User: The target is a cupin from Bryobacterales.

Target sequence: MSEIIVRNLLEHGQVPESSILSSTLQNDEFSKFILFRFAAGQELSAHTAPFPATLYFVSGDADLRLGDEQHQAAPGTWAYMPANLVHGIKARTEVVMLLTMLKGAKSGA

Starting nanobody sequence: QVQLQESGGGLVQAGGSLRLSCAASGSTLSKYSITWYRQAPGKQREWVATMFPYGDTVYASSVEGRFTLSRDNAKNTVYLQMNSLKPEDTAVYYCNLPDYKGEYWGQGTQVTVSS

This is the structural model for those sequences.
Amino acid sequence: MSEIIVRNLLEHGQVPESSILSSTLQNDEFSKFILFRFAAGQELSAHTAPFPATLYFVSGDADLRLGDEQHQAAPGTWAYMPANLVHGIKARTEVVMLLTMLKGAKSGA
Amino acid sequence: QVQLQESGGGLVQAGGSLRLSCAASGSTLSKYSITWYRQAPGKQREWVATMFPYGDTVYASSVEGRFTLSRDNAKNTVYLQMNSLKPEDTAVYYCNLPDYKGEYWGQGTQVTVSS
Repeated sequence: MSEIIVRNLLEHGQVPESSILSSTLQNDEFSKFILFRFAAGQELSAHTAPFPATLYFVSGDADLRLGDEQHQAAPGTWAYMPANLVHGIKARTEVVMLLTMLKGAKSGA
Repeated sequence: QVQLQESGGGLVQAGGSLRLSCAASGSTLSKYSITWYRQAPGKQREWVATMFPYGDTVYASSVEGRFTLSRDNAKNTVYLQMNSLKPEDTAVYYCNLPDYKGEYWGQGTQVTVSS
């Protein structure tokens, strides 16, 4: 069983000057939690995850593409993605985002 | 055009190791997720491991602890280091690069693990 973790994600530390930082907050057989910090203008291009996942935007504004859908993300935006959905994120400002991967769910074919 | 080329397969005894390569042209691999799949004769294609553009990795439970992904950005290549190989790892291994309008596959490389 993993340790108990309590974090205030508004106290996320320094956003990088010109890159994307990812920090694993927790990882076990059931789930993986990653905190992303994007400098303005940084982008994660088209990619997939083999598990269902959620995105939660803690701060900042981003362009979010989920399959064929385009969304503008802002603080409080929460998104659910089925496994293998192609998606991308482009930060318009500095962005802090929480990714949760839900392991154990079978990939949708 | 994006093209993917797998290499590094072969015949190896159980307990042995191989390193597979997925080299790309027409795209910068580090901007995308790269996924390894495998397919044994008569079976459905099976997800093996994914490297995310931010460098993190996830593995199927059947290979976790034995297989390791790495990336060489200068060579635009992702590697799959396969250790402690078992006969059930025998398959054609494919790398895959997703895109919004489809996905790209290599032609595959055969891995055969003898008992």

All structures and binding effects discussed here are computed predictions, not measurements.

With each chain numbered sequentially, the first step is T28I in the binder's CDR1. What happens?

Model: Predicted affinity decreases sharply. Binder Thr28 has no steady contact with the target, yet with isoleucine there the nanobody cannot be placed reliably. The contacts do not explain this, and the starting design remains the parent sequence.

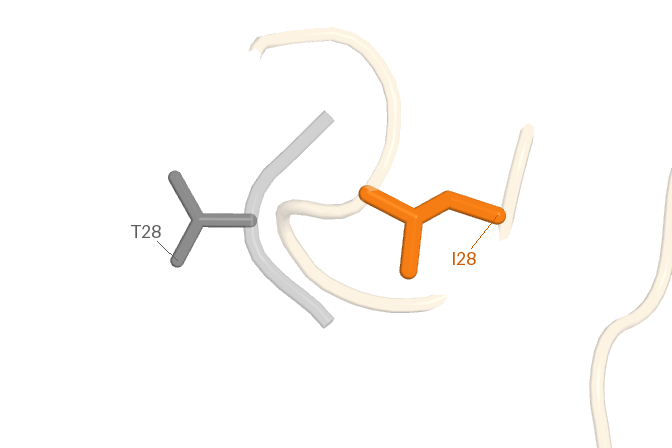
T28I has no target residue near enough to draw; close-ups show the old side chain in gray, the new in orange and target residues in blue. Throughout, dashed lines are the polar contacts of just the one model drawn; some don't hold up in repeat predictions, and the text doesn't count them.

User: What about F52H and Y54P together, in CDR2?

Model: The pair is predicted to be very damaging. In the parent sequence, Phe52 lies against target Ala49, Pro50 and Met101, and Tyr54 against target Ser22, Phe36 and Leu44. The variant has no dependable binding geometry. Histidine is more polar than phenylalanine, and proline removes an aromatic ring while constraining the backbone, so either could be responsible.

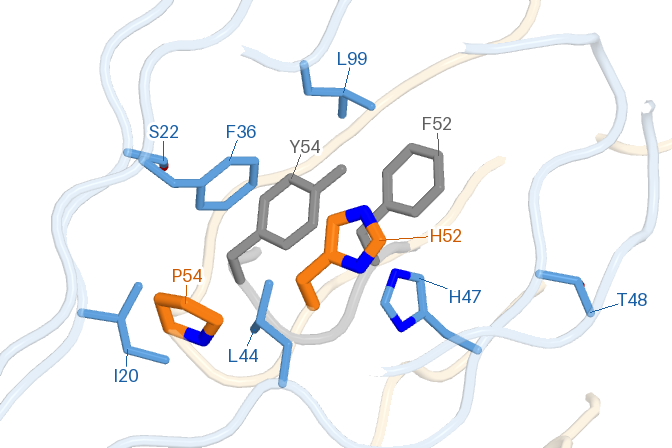
F52H and Y54P, with target Ser22, Phe36, Leu44 and His47.

User: How does Y100D in CDR3 fare?

Model: Predicted binding is weaker. Binder Tyr100 contacts target Ala46, Arg65, Val86 and His87 and hydrogen-bonds to the Gly88 backbone. Aspartate forms a salt bridge with Arg65 but otherwise keeps only Val86, and binder Tyr32 and Ser33 also lose packing. The charge pair apparently cannot replace the ring's broad coverage.

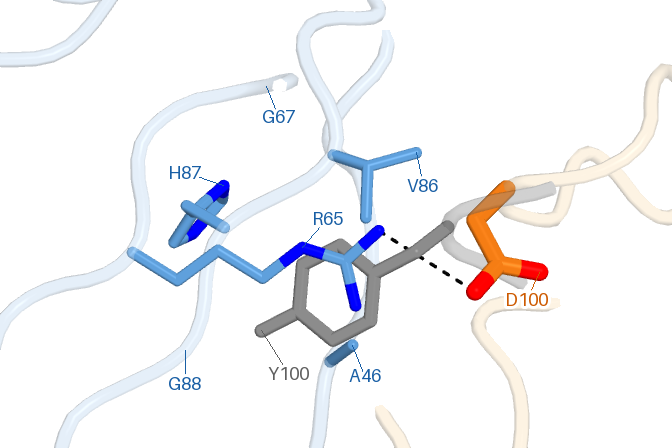
Y100D, with target Ala46, Arg65, Val86, His87 and Gly88.

User: And T50M in CDR2?

Model: The predicted effect is strongly negative. Binder Thr50 only grazes target Thr48 and Pro50, and methionine leaves the complex without a reliable arrangement. There may be too little room for a longer side chain.

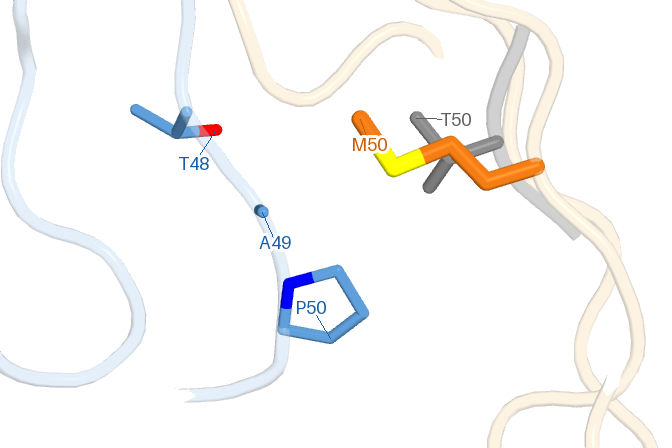
T50M, beside target Thr48, Ala49 and Pro50.

User: What does Y54W do?

Model: Predicted affinity increases. Binder Trp54 keeps tyrosine's contacts with target Ser22, Phe36 and Leu44 and also reaches Ile34, His47 and Leu99. The larger ring system probably fills this mostly hydrophobic patch of strands more completely. Y54W enters the parent sequence.

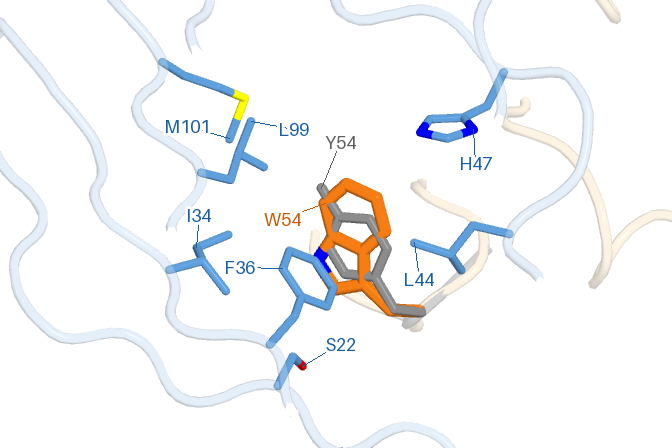
Y54W, among target Ser22, Ile34, Phe36, Leu44, His47 and Leu99.

User: What comes of P98T in CDR3?

Model: This mutation is predicted to be advantageous. Binder Pro98 touches target His47 and Thr48, whereas threonine keeps just Thr48 at this step. Binder Ser33 shifts its packing from target His47 to Thr48, and binder Pro53 loses target Leu44. These contacts do not readily explain the gain, though the loop may settle better without proline. P98T is carried forward.

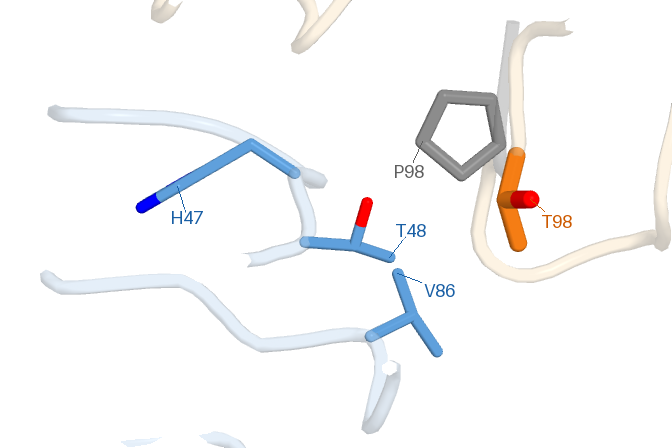
P98T, with target His47, Thr48 and Val86.

User: Next is Y32H in CDR1, combined with Y100F. What is the result?

Model: Predicted binding is stronger. Binder His32 rests against target Ala46, as tyrosine does, and adds a hydrogen bond to its backbone. Binder Phe100 keeps target Ala46, Arg65, Val86 and His87 but, lacking the hydroxyl, gives up the bond to Gly88. The new hydrogen bond may help, but neither mutation can be credited alone. Both join the parent sequence.

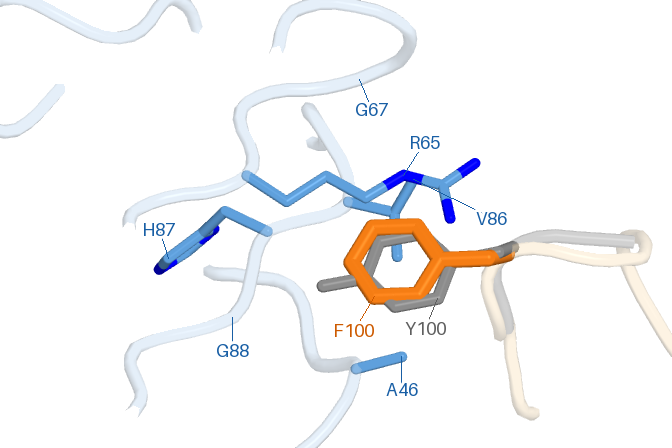
Y100F, with target Ala46, Arg65, Val86, His87 and Gly88.

User: How about F52R?

Model: The variant is far inferior by the score. Binder Phe52 covers target Ala49, Pro50 and Met101, and with arginine no trustworthy placement emerges. Burying a charge against these nonpolar residues is probably costly, a reading that also fits the earlier pair containing the polar His52.

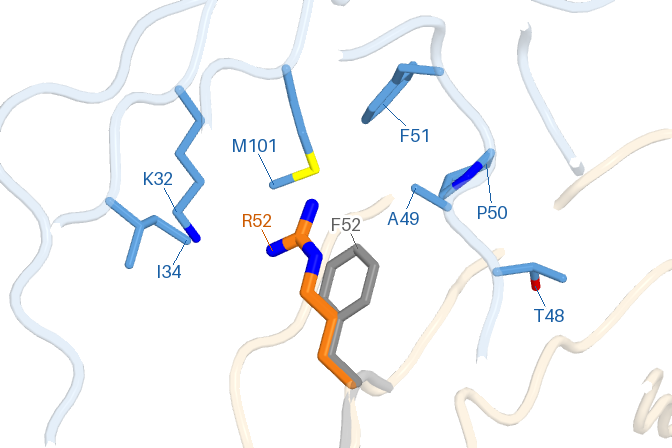
F52R laid onto the earlier design's pose, with target Ala49, Pro50, Phe51 and Met101.

User: What happens with H32I plus P53S, in CDR1 and CDR2?

Model: Predicted affinity decreases greatly. Binder Ile32 loses histidine's packing and hydrogen bond with target Ala46 and merely brushes Ser45. Binder Ser53 trades proline's contact with target His47 for a hydrogen bond to the Ser45 backbone. Binder Ser33 also loses its hold on target Thr48, and binder Thr50 on target Pro50. Added packing by binder Trp54 and Phe100 does not appear to compensate, and the blame cannot be divided between the mutations.

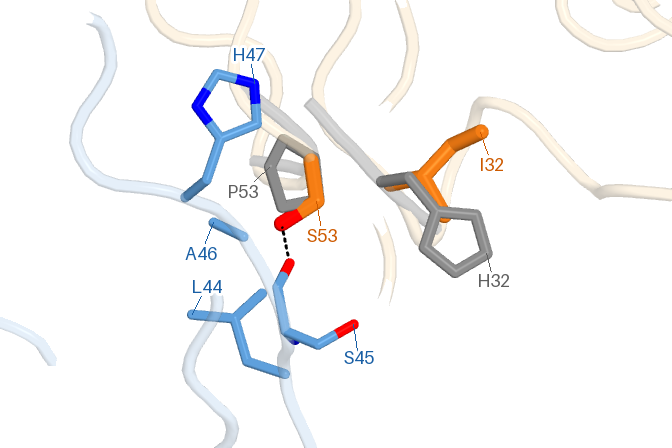
H32I and P53S, with target Leu44, Ser45, Ala46 and His47.

User: And P53R on its own?

Model: It is predicted to be highly damaging. Arginine gives up proline's contact with target His47 and only skims Glu43, Leu44 and Ser45. Binder His32 and Ser33 lose their hydrogen bonds to the target backbone at Ala46 and Thr48. Both variants lacking Pro53 lose the Ser33 bond, suggesting that the compact, rigid proline helps seat the neighboring CDR1.

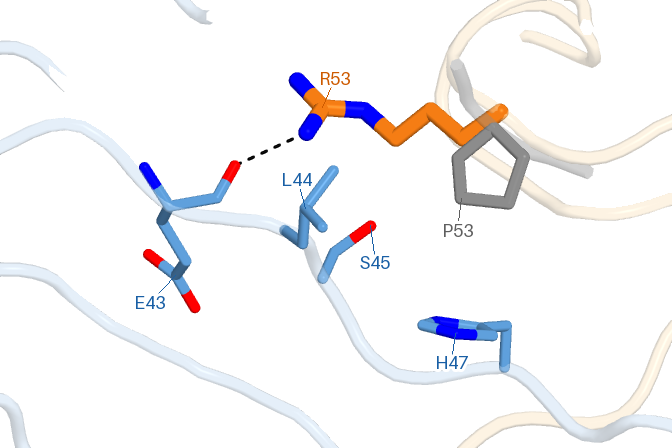
P53R, with target Glu43, Leu44, Ser45 and His47.

User: What is the effect of W54V?

Model: Predicted binding is much weaker. In the parent sequence, Trp54 spans target Ser22, Ile34, Phe36, Leu44 and Leu99, while valine reaches only Ile20 and Phe36. Valine is hydrophobic but seems too small for this patch, even with binder Val58 gaining a contact with target Met101.

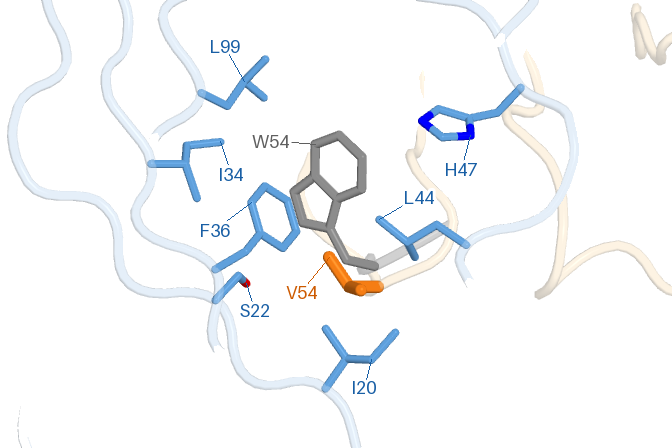
W54V, among target Ile20, Ser22, Ile34, Phe36, Leu44 and Leu99.

User: How does F100I compare with the parent sequence?

Model: It is far inferior by the score. Binder Phe100 meets target Ala46, Arg65, Val86 and His87, of which isoleucine retains only Arg65. Binder His32, Ser33 and Thr98 lose packing too. A side chain that branches near the backbone probably cannot reproduce the reach and flat face of the ring.

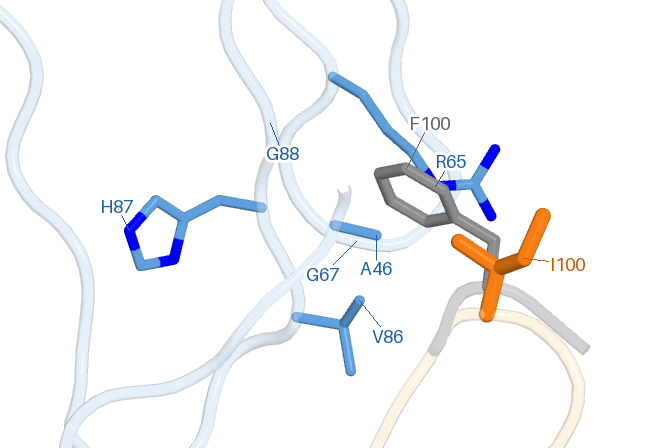
F100I, with target Ala46, Arg65, Val86 and His87.

User: And F100L?

Model: The predicted effect is again strongly negative. Leucine keeps target Ala46, Arg65 and Val86 but misses His87, and binder His32 no longer rests against target Ala46. Aspartate, isoleucine and leucine at binder position 100 all lose the His87 contact, which points to a need for an aromatic ring.

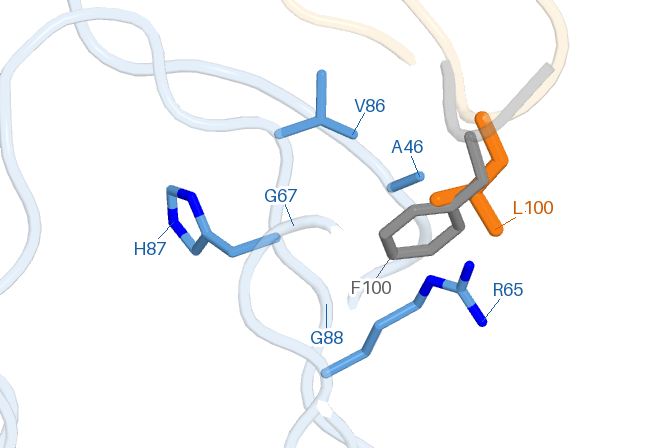
F100L, beside target Ala46, Arg65, Val86 and His87.

User: What does W54L give?

Model: Predicted affinity decreases. Leucine contacts target Ile20, Phe36 and Leu44 but loses Ser22, Ile34 and Leu99. The penalty is milder than with valine, perhaps because leucine still reaches Leu44. Together with the tyrosine comparison, this suggests that broad coverage matters at binder position 54.

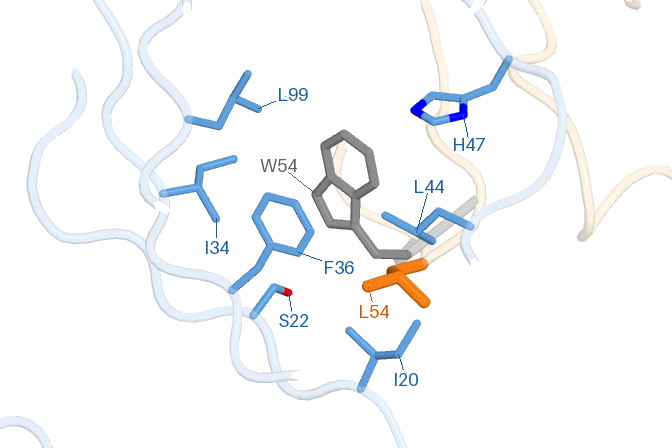
W54L, among target Ile20, Ser22, Ile34, Phe36, Leu44 and Leu99.

User: The next step pairs V58Y in CDR2 with D99H in CDR3. How does it do?

Model: Predicted binding is far weaker. Binder Val58 sits against target Pro50 and Phe51, whereas tyrosine meets Phe51 and Met101. Binder Asp99 has only glancing contact with target Ala46 and Val86, while His99 hydrogen-bonds through its backbone to target Arg65. The nanobody shifts: its Lys31 loses a bond to target Ser45, and its His32 leaves target Ala46, as its Ser33 moves onto both. That rearrangement may be the cost, but either mutation could cause it.

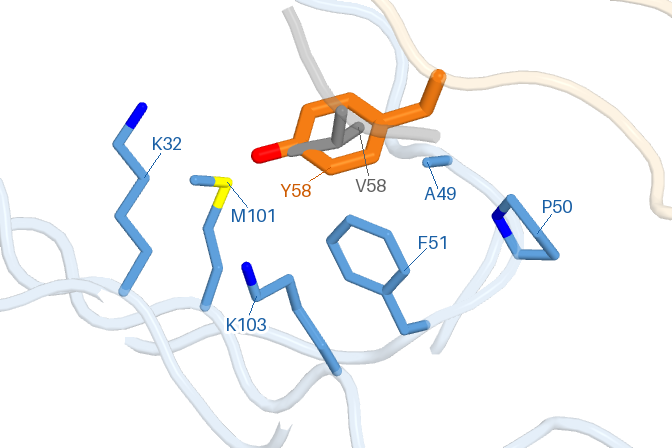
V58Y, with target Pro50, Phe51 and Met101.

User: What about V58D with F100Y?

Model: The pair is predicted to be tolerated, with essentially no change. Binder Asp58 keeps target Phe51, loses Pro50 and forms salt bridges with Lys32 and Lys103. Binder Tyr100 retains the ring's contacts and restores the hydrogen bond to the target's Gly88 backbone. The new polar contacts may only repay the cost of shedding water, or the mutations may offset each other. The parent sequence stays as it is.

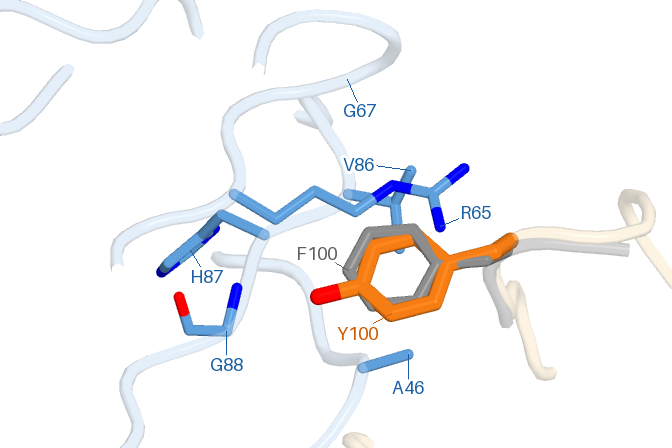
F100Y, with target Ala46, Arg65, Val86, His87 and Gly88.

User: What follows from S33H in CDR1?

Model: Predicted affinity decreases steeply. Binder Ser33 nestles against target His47 and Thr48 and hydrogen-bonds to the Thr48 backbone. With histidine, the nanobody's position becomes uncertain. The ring is probably too bulky for such a close approach to the target loop.

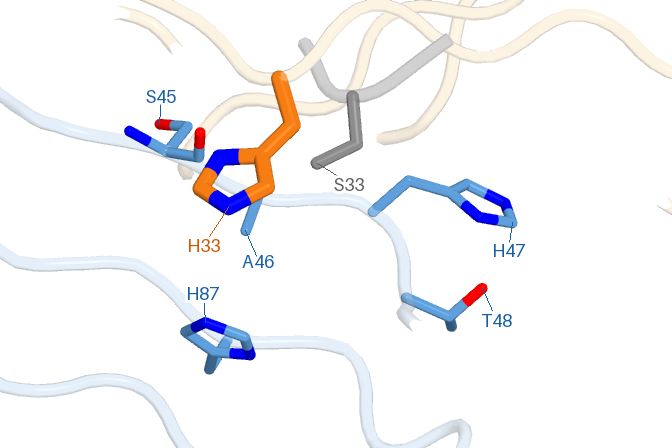
S33H, with target Ser45, Ala46, His47 and Thr48.

User: And T98G?

Model: The mutation is predicted to be severely damaging. In the current parent sequence, Thr98 contacts target Thr48 and Val86. Glycine loses both and makes a backbone hydrogen bond to target Ser45 in a shifted complex. CDR1 regroups around that serine, and binder His32 loses target Ala46. Threonine and proline both supply a side chain and limit flexibility, so glycine may leave CDR3 too loosely supported.

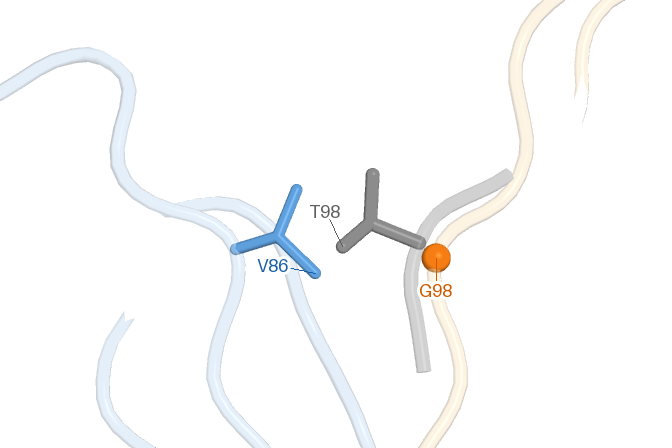
T98G, with the old binder laid onto the new pose and target Val86 drawn.

User: Which design is best overall?

Model: The one carrying Y32H, Y54W, P98T and Y100F. Its predicted binding is much stronger than the starting design's, and its interface is modelled with confidence.

Final sequence: QVQLQESGGGLVQAGGSLRLSCAASGSTLSKHSITWYRQAPGKQREWVATMFPWGDTVYASSVEGRFTLSRDNAKNTVYLQMNSLKPEDTAVYYCNLTDFKGEYWGQGTQVTVSS

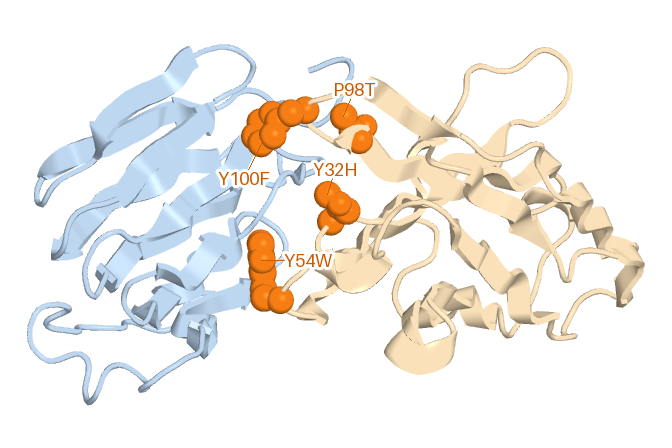
The whole final complex, with the target in pale blue, the binder in pale orange and side chains that differ from the start as orange spheres.

User: What does this target want from a binder?

Model: The predictions favor aromatic side chains at binder positions 52, 54 and 100. Tryptophan is the best residue tried at 54, spreading over the target strands around Ile34, Phe36, Leu44 and Leu99. Phe52 suits target Ala49, Pro50 and Met101. Phenylalanine at 100, and probably tyrosine too, spans target Ala46, Arg65, Val86 and His87.

They also favor a close fit along the target loop from Ser45 to Phe51. The binder's Lys31 backbone, His32 and Ser33 supply hydrogen bonds, while its compact Thr50, Pro53, Val58 and Thr98 and its framework Trp47 provide packing. Binder Asp56 adds a salt bridge to target Lys32.

In the binder, the predictions argue against aliphatic replacements at 54 or 100, charge at 52 or 100, bulk at 33, 50 or 53, glycine at 98 and, for unclear reasons, isoleucine at 28. No variant that adds salt bridges improves predicted binding, so aromatic coverage and the fit along the target loop appear to come first.